# Shaping a minibinder for NrdI

The target is NrdI, a class Ib ribonucleotide reductase protein from Mycoplasmatota: MLIVYDSLTGQTKRFASNLGFPSVHIKLYEYTHDKPILLVTRSINFGDIPQTTKTFLDQYHNLVVGVAVSGNKNWGENFGKAGEKIEALYQIPLILKFEGSGFISDRLLVKDWLIKKIGKEE

The starting binder has 84 residues: NPNEVDEQEPLPEAQLIRDLSDSAKEAATALARIKAAGHATADALRRLIDFAQDTLKLAEGRDDRLSATLRDIISQLEAKLAAN

The predicted pose of the binder on its target:
């Protein structure tokens, strides 16, 4: 399992780094073998998918098992909307929308989801 | 992109500097791997240069030492791209 995050700095990077799996910035991702990917990304321009995320998914969406998106509830209906667009466009499950670097509960929810998805039941 | 509106909140200055330092270390590590391997594709070099330039853009005006480090990394990467 590899976490790929679309954020140079900031809260998306912190969420990804605290999930307990290896993580890498989306621009530095190098394909070496078919390793399942969790994408952690953000929205821009009130609901758009960042171009860096789009370029990555156009090439690697088959490896991506799920997406989590950082957002701000002040955007109302546009809160984390890139995640919904990714789910619709690439058929990748949107696991959750989180605020800031996420709460401990958000990270636990994502970890539990990943364990069930990749067949490691407890 | 300077015209993008990012949904994420701004970071405290000290936290931003730490994140930028970590990003510079990622770029330095990638450069070291390219040197050890003895080759990289032009596309890989361009992506790494772009990453380092984004980091530098945020570091400029905030941390002169970090900015100088990033400029040196970019200079080395550009030289490798020109020789590629």

The binder's N-terminal loop lies along the target segments around Ser43 and Asn72. Its helix 1 passes over target Thr9, and its helix 2 meets target Leu8, His25, Lys27 and Leu28.

All structures here are predicted, and every outcome is computed from their interfaces rather than measured. Each round mutates the parent sequence, meaning the best design so far, and is judged against it.

## The helical face

Q: What does L58F, in the binder's helix 2, do?

A: Its predicted effect is negative. Binder Leu58 rests against target Leu8, whereas the Phe variant cannot be placed reliably. An aromatic ring may be too bulky for this aliphatic contact.

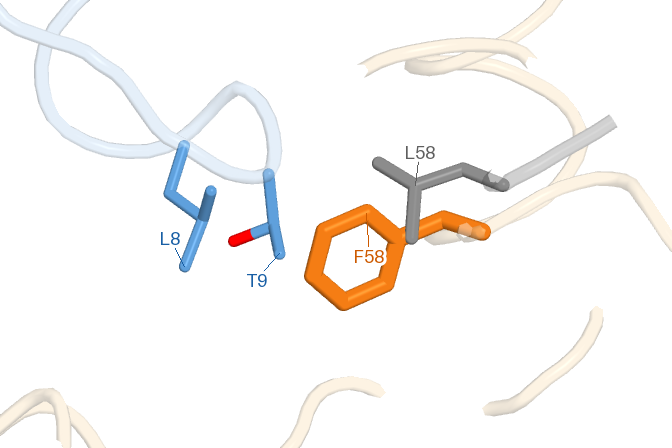
L58F beside target Leu8 and Thr9, with the old side chain gray, the new one orange and target residues blue. Throughout, dashed lines are the polar contacts of just the one model drawn; some don't hold up in repeat predictions, and the text doesn't count them.

Q: How does F51S, on the same helix, fare?

A: The predicted effect is negative. Binder Phe51 lies against target His25, Lys27 and Leu28, and with Ser the binding arrangement becomes uncertain. A small polar side chain probably cannot cover that patch.

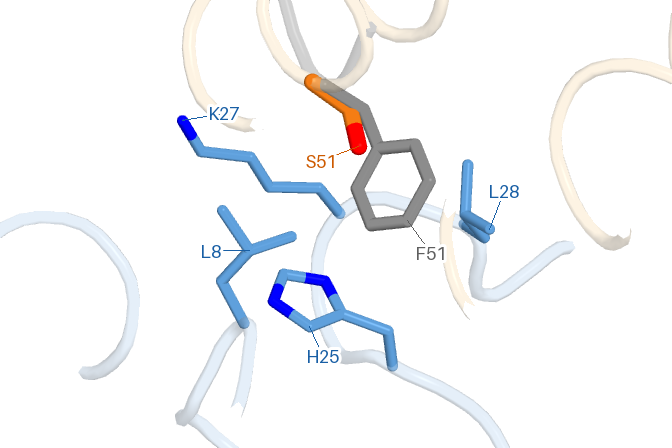
F51S, overlaid on the parent's pose, with target Leu8, His25, Lys27 and Leu28.

Q: What comes of pairing L16F in helix 1 with D50T in helix 2?

A: Together they have a negative predicted effect. In the parent, Leu16 touches target Thr9 and Asp50 forms a salt bridge with target Lys27. The variant has no dependable pose, and either added bulk or lost charge could be responsible.

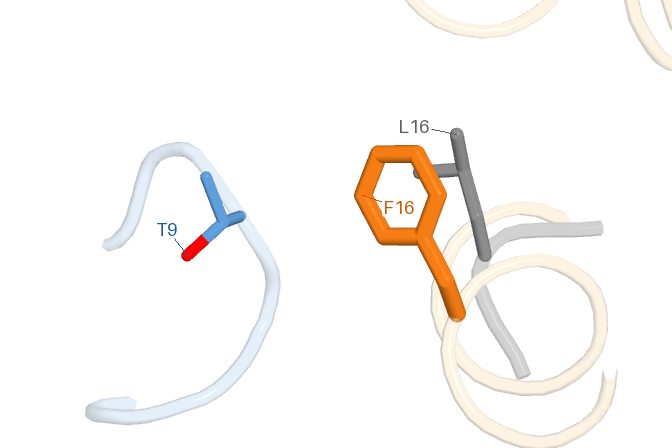
L16F next to target Thr9.

## The N-terminal loop

Q: E9D shortens an acidic side chain in the binder's loop. What follows?

A: A negative effect is predicted. Binder Glu9 hydrogen-bonds to target Asn72. Asp may reach less well in this parent, but its model is too uncertain to show that.

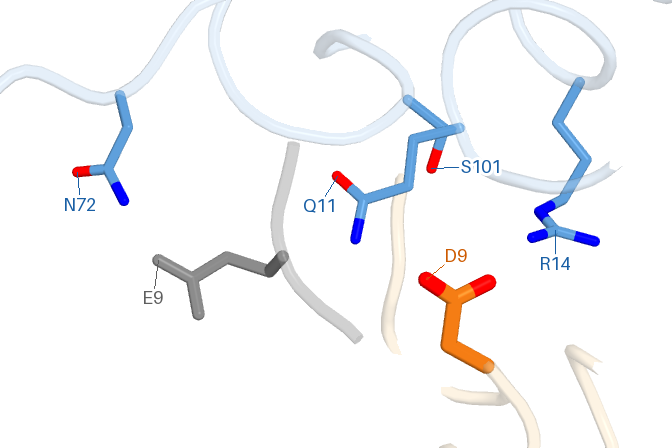
E9D, overlaid on the parent's pose, with target Gln11, Arg14, Asn72 and Ser101.

Q: What about E7T, nearby in the loop?

A: The predicted effect is neutral, so the parent sequence stays. Binder Thr7 keeps the backbone pairing with target Ser43 and contact with Trp75, and adds contact with Ile44, but lacks Glu7's hydrogen bonds to the Asn72 and Gly80 backbones. Elsewhere, binder Ser23 gains a bond to target Lys13, while binder Asp6, Glu9 and Leu11 lose their links to target Arg42, Asn72 and Gln11, respectively. Gains and losses may cancel.

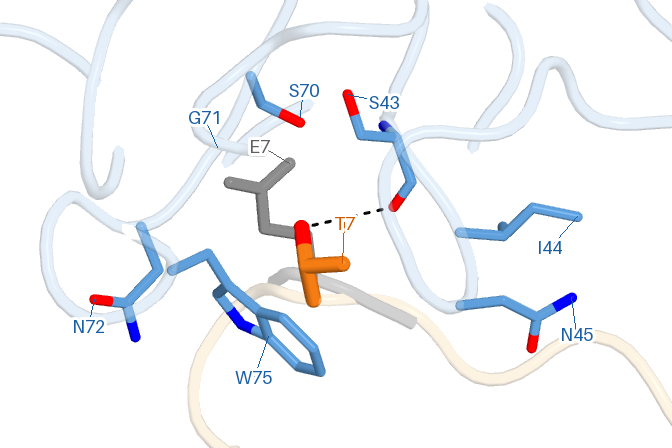
E7T among target Ser43, Ile44, Asn72 and Trp75.

Q: How does E7F do when combined with D19L in helix 1?

A: The pair's predicted effect is negative, and no trustworthy complex emerges. Phe cannot make the side-chain hydrogen bonds of binder Glu7, and Leu cannot reproduce Asp19's salt bridge to target Arg14. Either loss could matter.

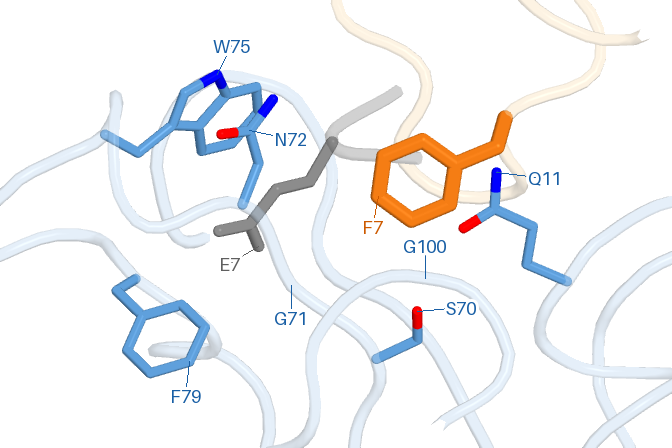
E7F, overlaid on the parent's pose, with target Gly71, Asn72, Trp75 and Phe79.

Q: What does E7D do at the same loop position?

A: The predicted effect is strongly positive, and E7D enters the parent sequence. Binder Asp7 keeps the backbone pairing with target Ser43. Where Glu reached the backbones of target Asn72 and Gly80, Asp hydrogen-bonds to those of Asn45, Phe46 and Gly47, and also to Trp75. Binder Asn3 gains a backbone bond to target Asn45.

Consecutive backbone NH groups can cradle an anion. The shorter side chain probably seats its carboxylate in such a cradle, which Glu overshoots and neither Thr nor Phe can satisfy.

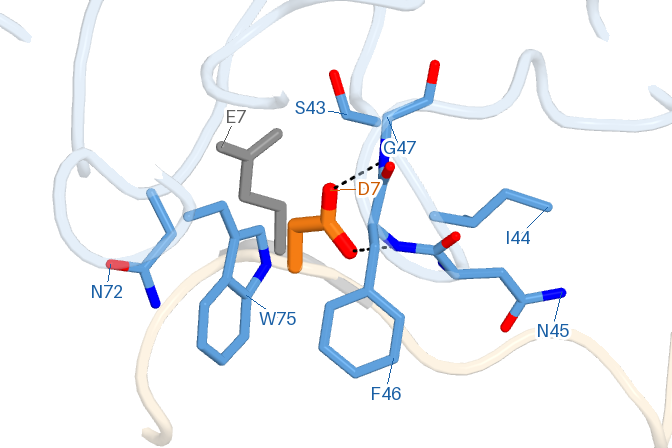
E7D with target Ser43, Asn45, Phe46, Gly47 and Trp75.

## Around target Lys27 and Arg42

Q: With Asp7 in place, what is the result of F51Q in helix 2?

A: It has a strongly negative predicted effect. The binder loses the ring that meets target His25, Lys27 and Leu28, and its placement becomes doubtful. Both Ser and the longer Gln fall short, suggesting that this patch needs a broad nonpolar surface.

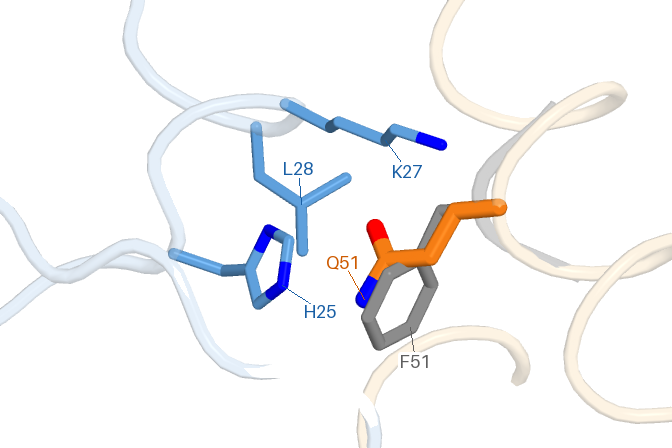
F51Q, overlaid on the parent's pose, with target His25, Lys27 and Leu28.

Q: What happens with D6I in the loop plus E26I in helix 1?

A: The predicted effect is strongly negative. Binder position 6 trades a salt bridge with target Arg42 for contact with Leu8. Position 26 gives up a hydrogen bond to target Tyr5 and a salt bridge to Lys13, and only grazes the surface. Binder Asn3 and Gln8 also lose bonds to target Asn45 and Gly100. A loosened loop is plausible, though neither mutation is tested alone.

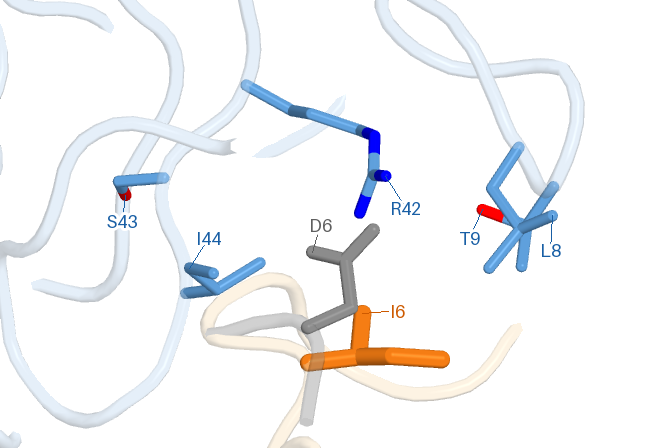
D6I near target Leu8, Arg42 and Ile44.

Q: How does D50Q, in helix 2, compare with the parent sequence?

A: A large negative effect is predicted. Binder Asp50 lies against target Lys27 and pairs with its charge. Gln is neutral and longer, so it may fit poorly there, but the model offers no reliable view of it.

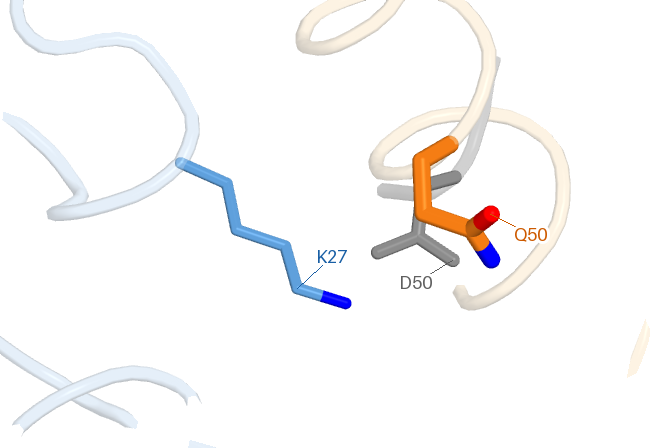
D50Q beside target Lys27.

Q: R47K exchanges one basic residue for another in helix 2. What is the outcome?

A: The predicted effect is strongly negative. Binder Arg47 hydrogen-bonds to the backbone of target Lys27 and Tyr29, while the Lys variant finds no convincing pose. Arginine's broad guanidinium group can span separate carbonyls, so its geometry probably matters beyond its charge.

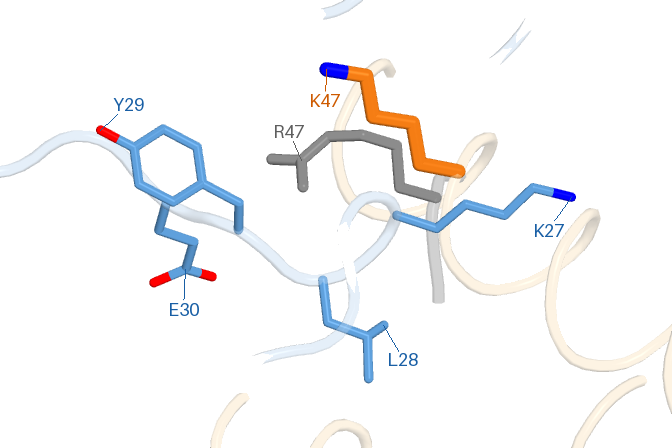
R47K with target Lys27, Leu28, Tyr29 and Glu30.

Q: What if the loop mutation N3T accompanies D50Q?

A: The combination is strongly negative in prediction. The parent's Asn3 bonds through its backbone to target Asn45, and its Asp50 pairs with target Lys27. The variant's contacts are uncertain. D50Q alone is already very costly, so Thr3 brings no evident rescue, and its own effect remains unknown.

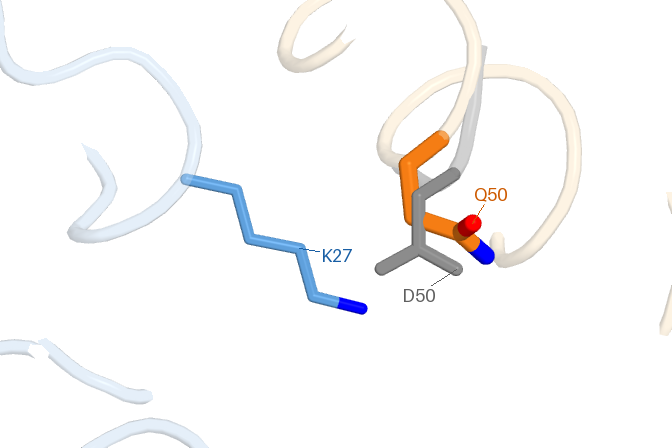
D50Q and target Lys27.

## Along helices 1 and 2

Q: What does L20F, in helix 1, bring?

A: Its predicted effect is strongly negative. Neither Leu nor Phe holds a consistent target contact, and binder Gln8 even gains a hydrogen bond to target Gln11. The contacts do not explain the result, though the ring might disturb the binder's own packing.

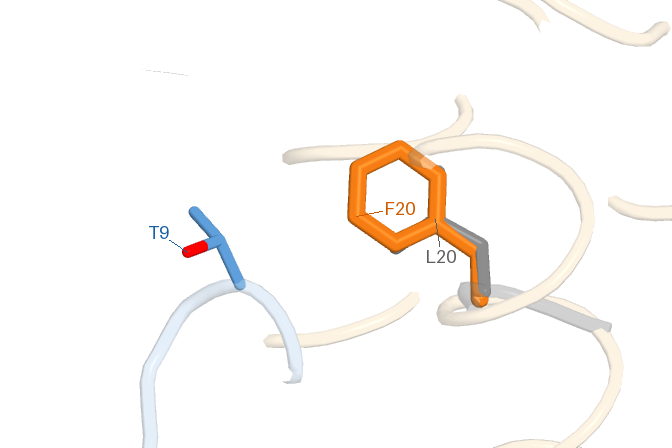
L20F with target Thr9.

Q: How does L48I fare in helix 2?

A: Here the predicted effect is negative. Both side chains touch target Leu28, so the contacts give no clear reason. The beta-branched Ile may suit the helix less well.

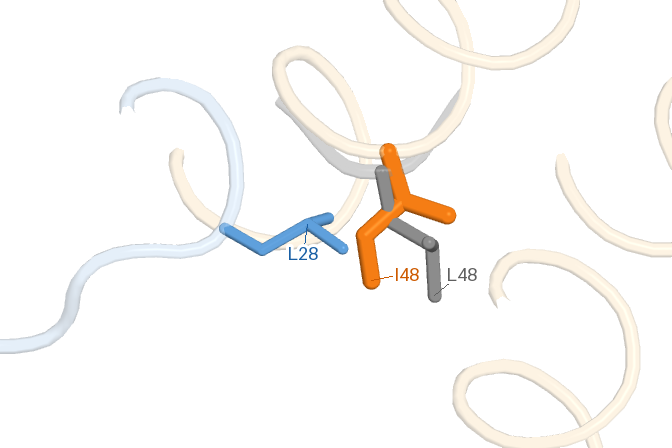
L48I beside target Leu28.

Q: D19N replaces an acid with its amide in helix 1. What results?

A: A large positive effect is predicted, and D19N joins E7D in the parent sequence. Binder Asp19 touches target Thr9 and Gly10 and forms a salt bridge with Arg14. Asn19 gives up that bridge, stays against Gly10 and hydrogen-bonds to the Thr9 backbone. Unlike Asp or Leu, Asn has a side chain that donates hydrogen bonds, and a well-placed donor seems worth more here than the charge pair.

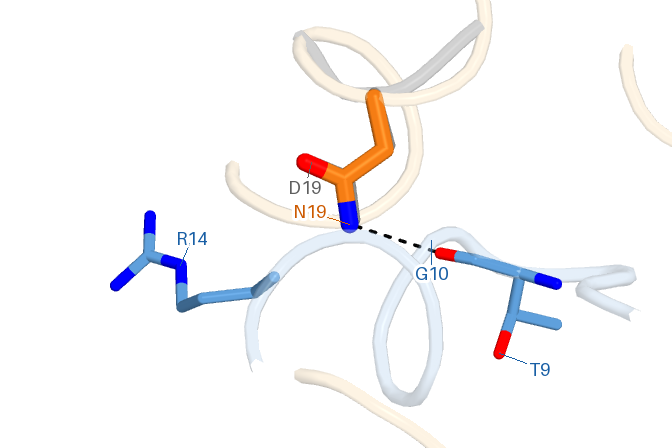
D19N with target Thr9, Gly10 and Arg14.

Q: What is the effect of E26L in helix 1 together with D50S in helix 2?

A: The predicted effect is positive, and both mutations are carried forward. Binder Leu26 only brushes target Tyr5, Lys13 and Leu28, without Glu26's hydrogen bond and salt bridge. Binder Ser50 stays against target Lys27, replacing a salt bridge with a hydrogen bond. Neither acid is therefore indispensable in this design, but the contacts do not clearly explain the gain, and neither mutation can be credited alone.

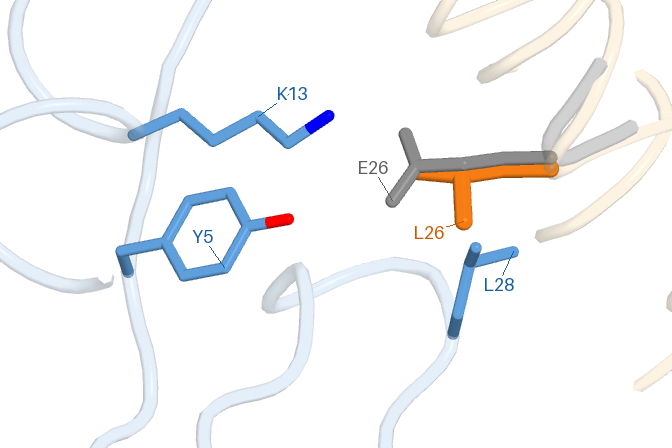
E26L near target Tyr5, Lys13 and Leu28.

## Polar contacts of the loop and helix 2

Q: What does E9P do in the binder's loop?

A: Its predicted effect is neutral, and it is not kept. Binder Pro9 retains the backbone bond to target Gln11 and touches Glu99, but lacks Glu9's bonds to Asn72 and Asn74. Binder Asp7 gains contact with target Gly71, and binder Gln8 with target Thr12 and Gly100, while binder Glu4 loses its salt bridge to target Arg42. These exchanges appear to balance.

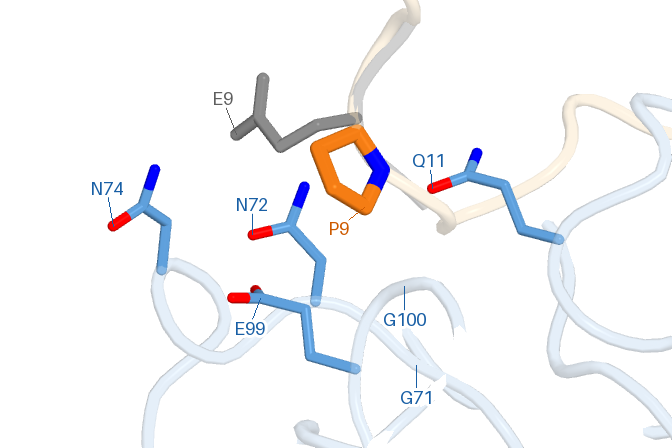
E9P among target Gln11, Asn72, Asn74 and Glu99.

Q: How does R47L, in helix 2, turn out?

A: The effect is predicted to be strongly negative. The Leu side chain cannot hydrogen-bond to the backbone of target Lys27 and Tyr29, and the complex is no longer modelled with confidence. Together with R47K, this suggests a specific need for arginine.

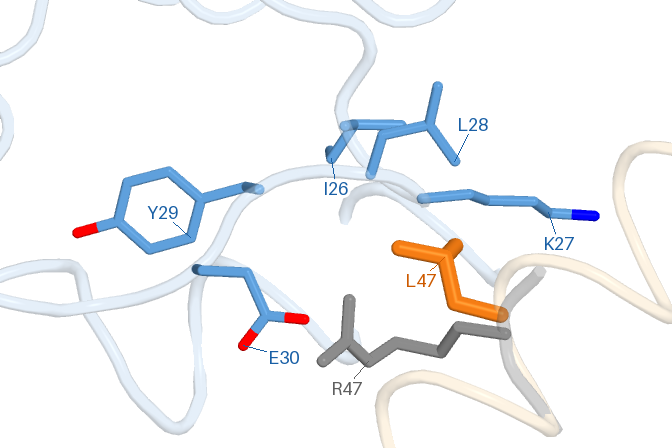
R47L, overlaid on the parent's pose, with target Lys27, Leu28 and Tyr29.

Q: What does the loop mutation E9D do in the present parent sequence?

A: This time the predicted effect is neutral, and Glu9 stays. Binder Asp9 keeps the bonds to target Gln11 and Asn72, losing the one to Asn74. The same mutation is negative in the starting design, so the intervening changes may make the binder less dependent on this side chain.

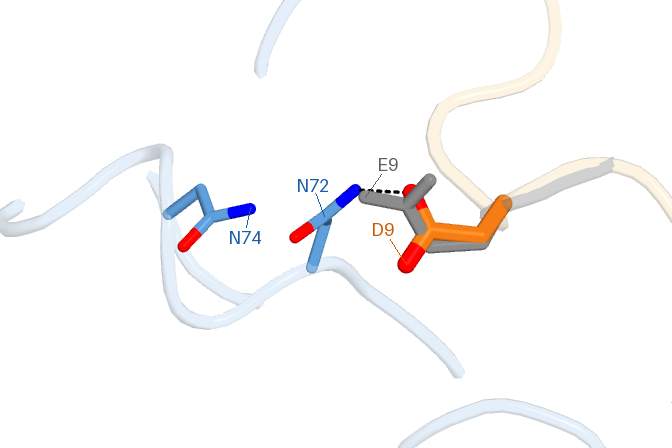
E9D beside target Asn72 and Asn74.

## The whole interface

The best design carries E7D, D19N, E26L and D50S, whose combined predicted effect is strongly positive relative to the start: NPNEVDDQEPLPEAQLIRNLSDSAKLAATALARIKAAGHATADALRRLISFAQDTLKLAEGRDDRLSATLRDIISQLEAKLAAN

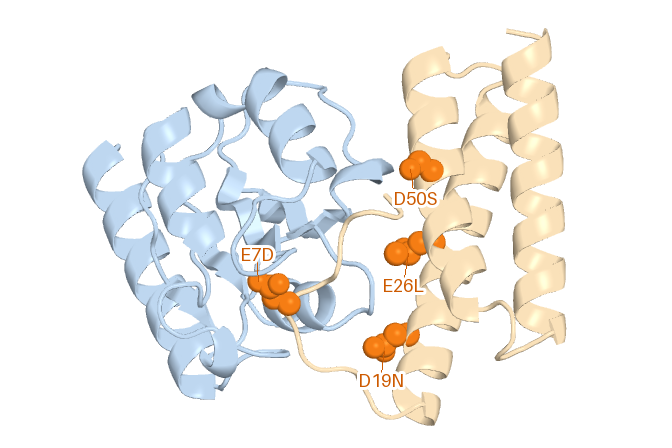
The final complex, with the target pale blue, the binder pale orange and side chains that differ from the start as orange spheres.

The predictions favor a binder that hydrogen-bonds precisely to NrdI's backbone. Binder Asp7 fits the target loop from Asn45 to Gly47, binder Asn19 meets target Thr9, and binder Arg47 spans target Lys27 and Tyr29. At each position, a close chemical relative does far worse.

For nonpolar packing, they favor binder Phe51 over target His25, Lys27 and Leu28, with Leu at binder positions 48 and 58. They also support keeping binder Asp6 near target Arg42 and adopting Leu26 with Ser50, although that evidence comes from paired mutations. Binder position 9 tolerates Glu, Asp or Pro once the other changes are present.

The changes predicted to weaken binding, and so best avoided, include polar replacements for binder Phe51, Lys or Leu at 47, Gln at 50, Ile at 48, and Phe in place of Leu20 or Leu58.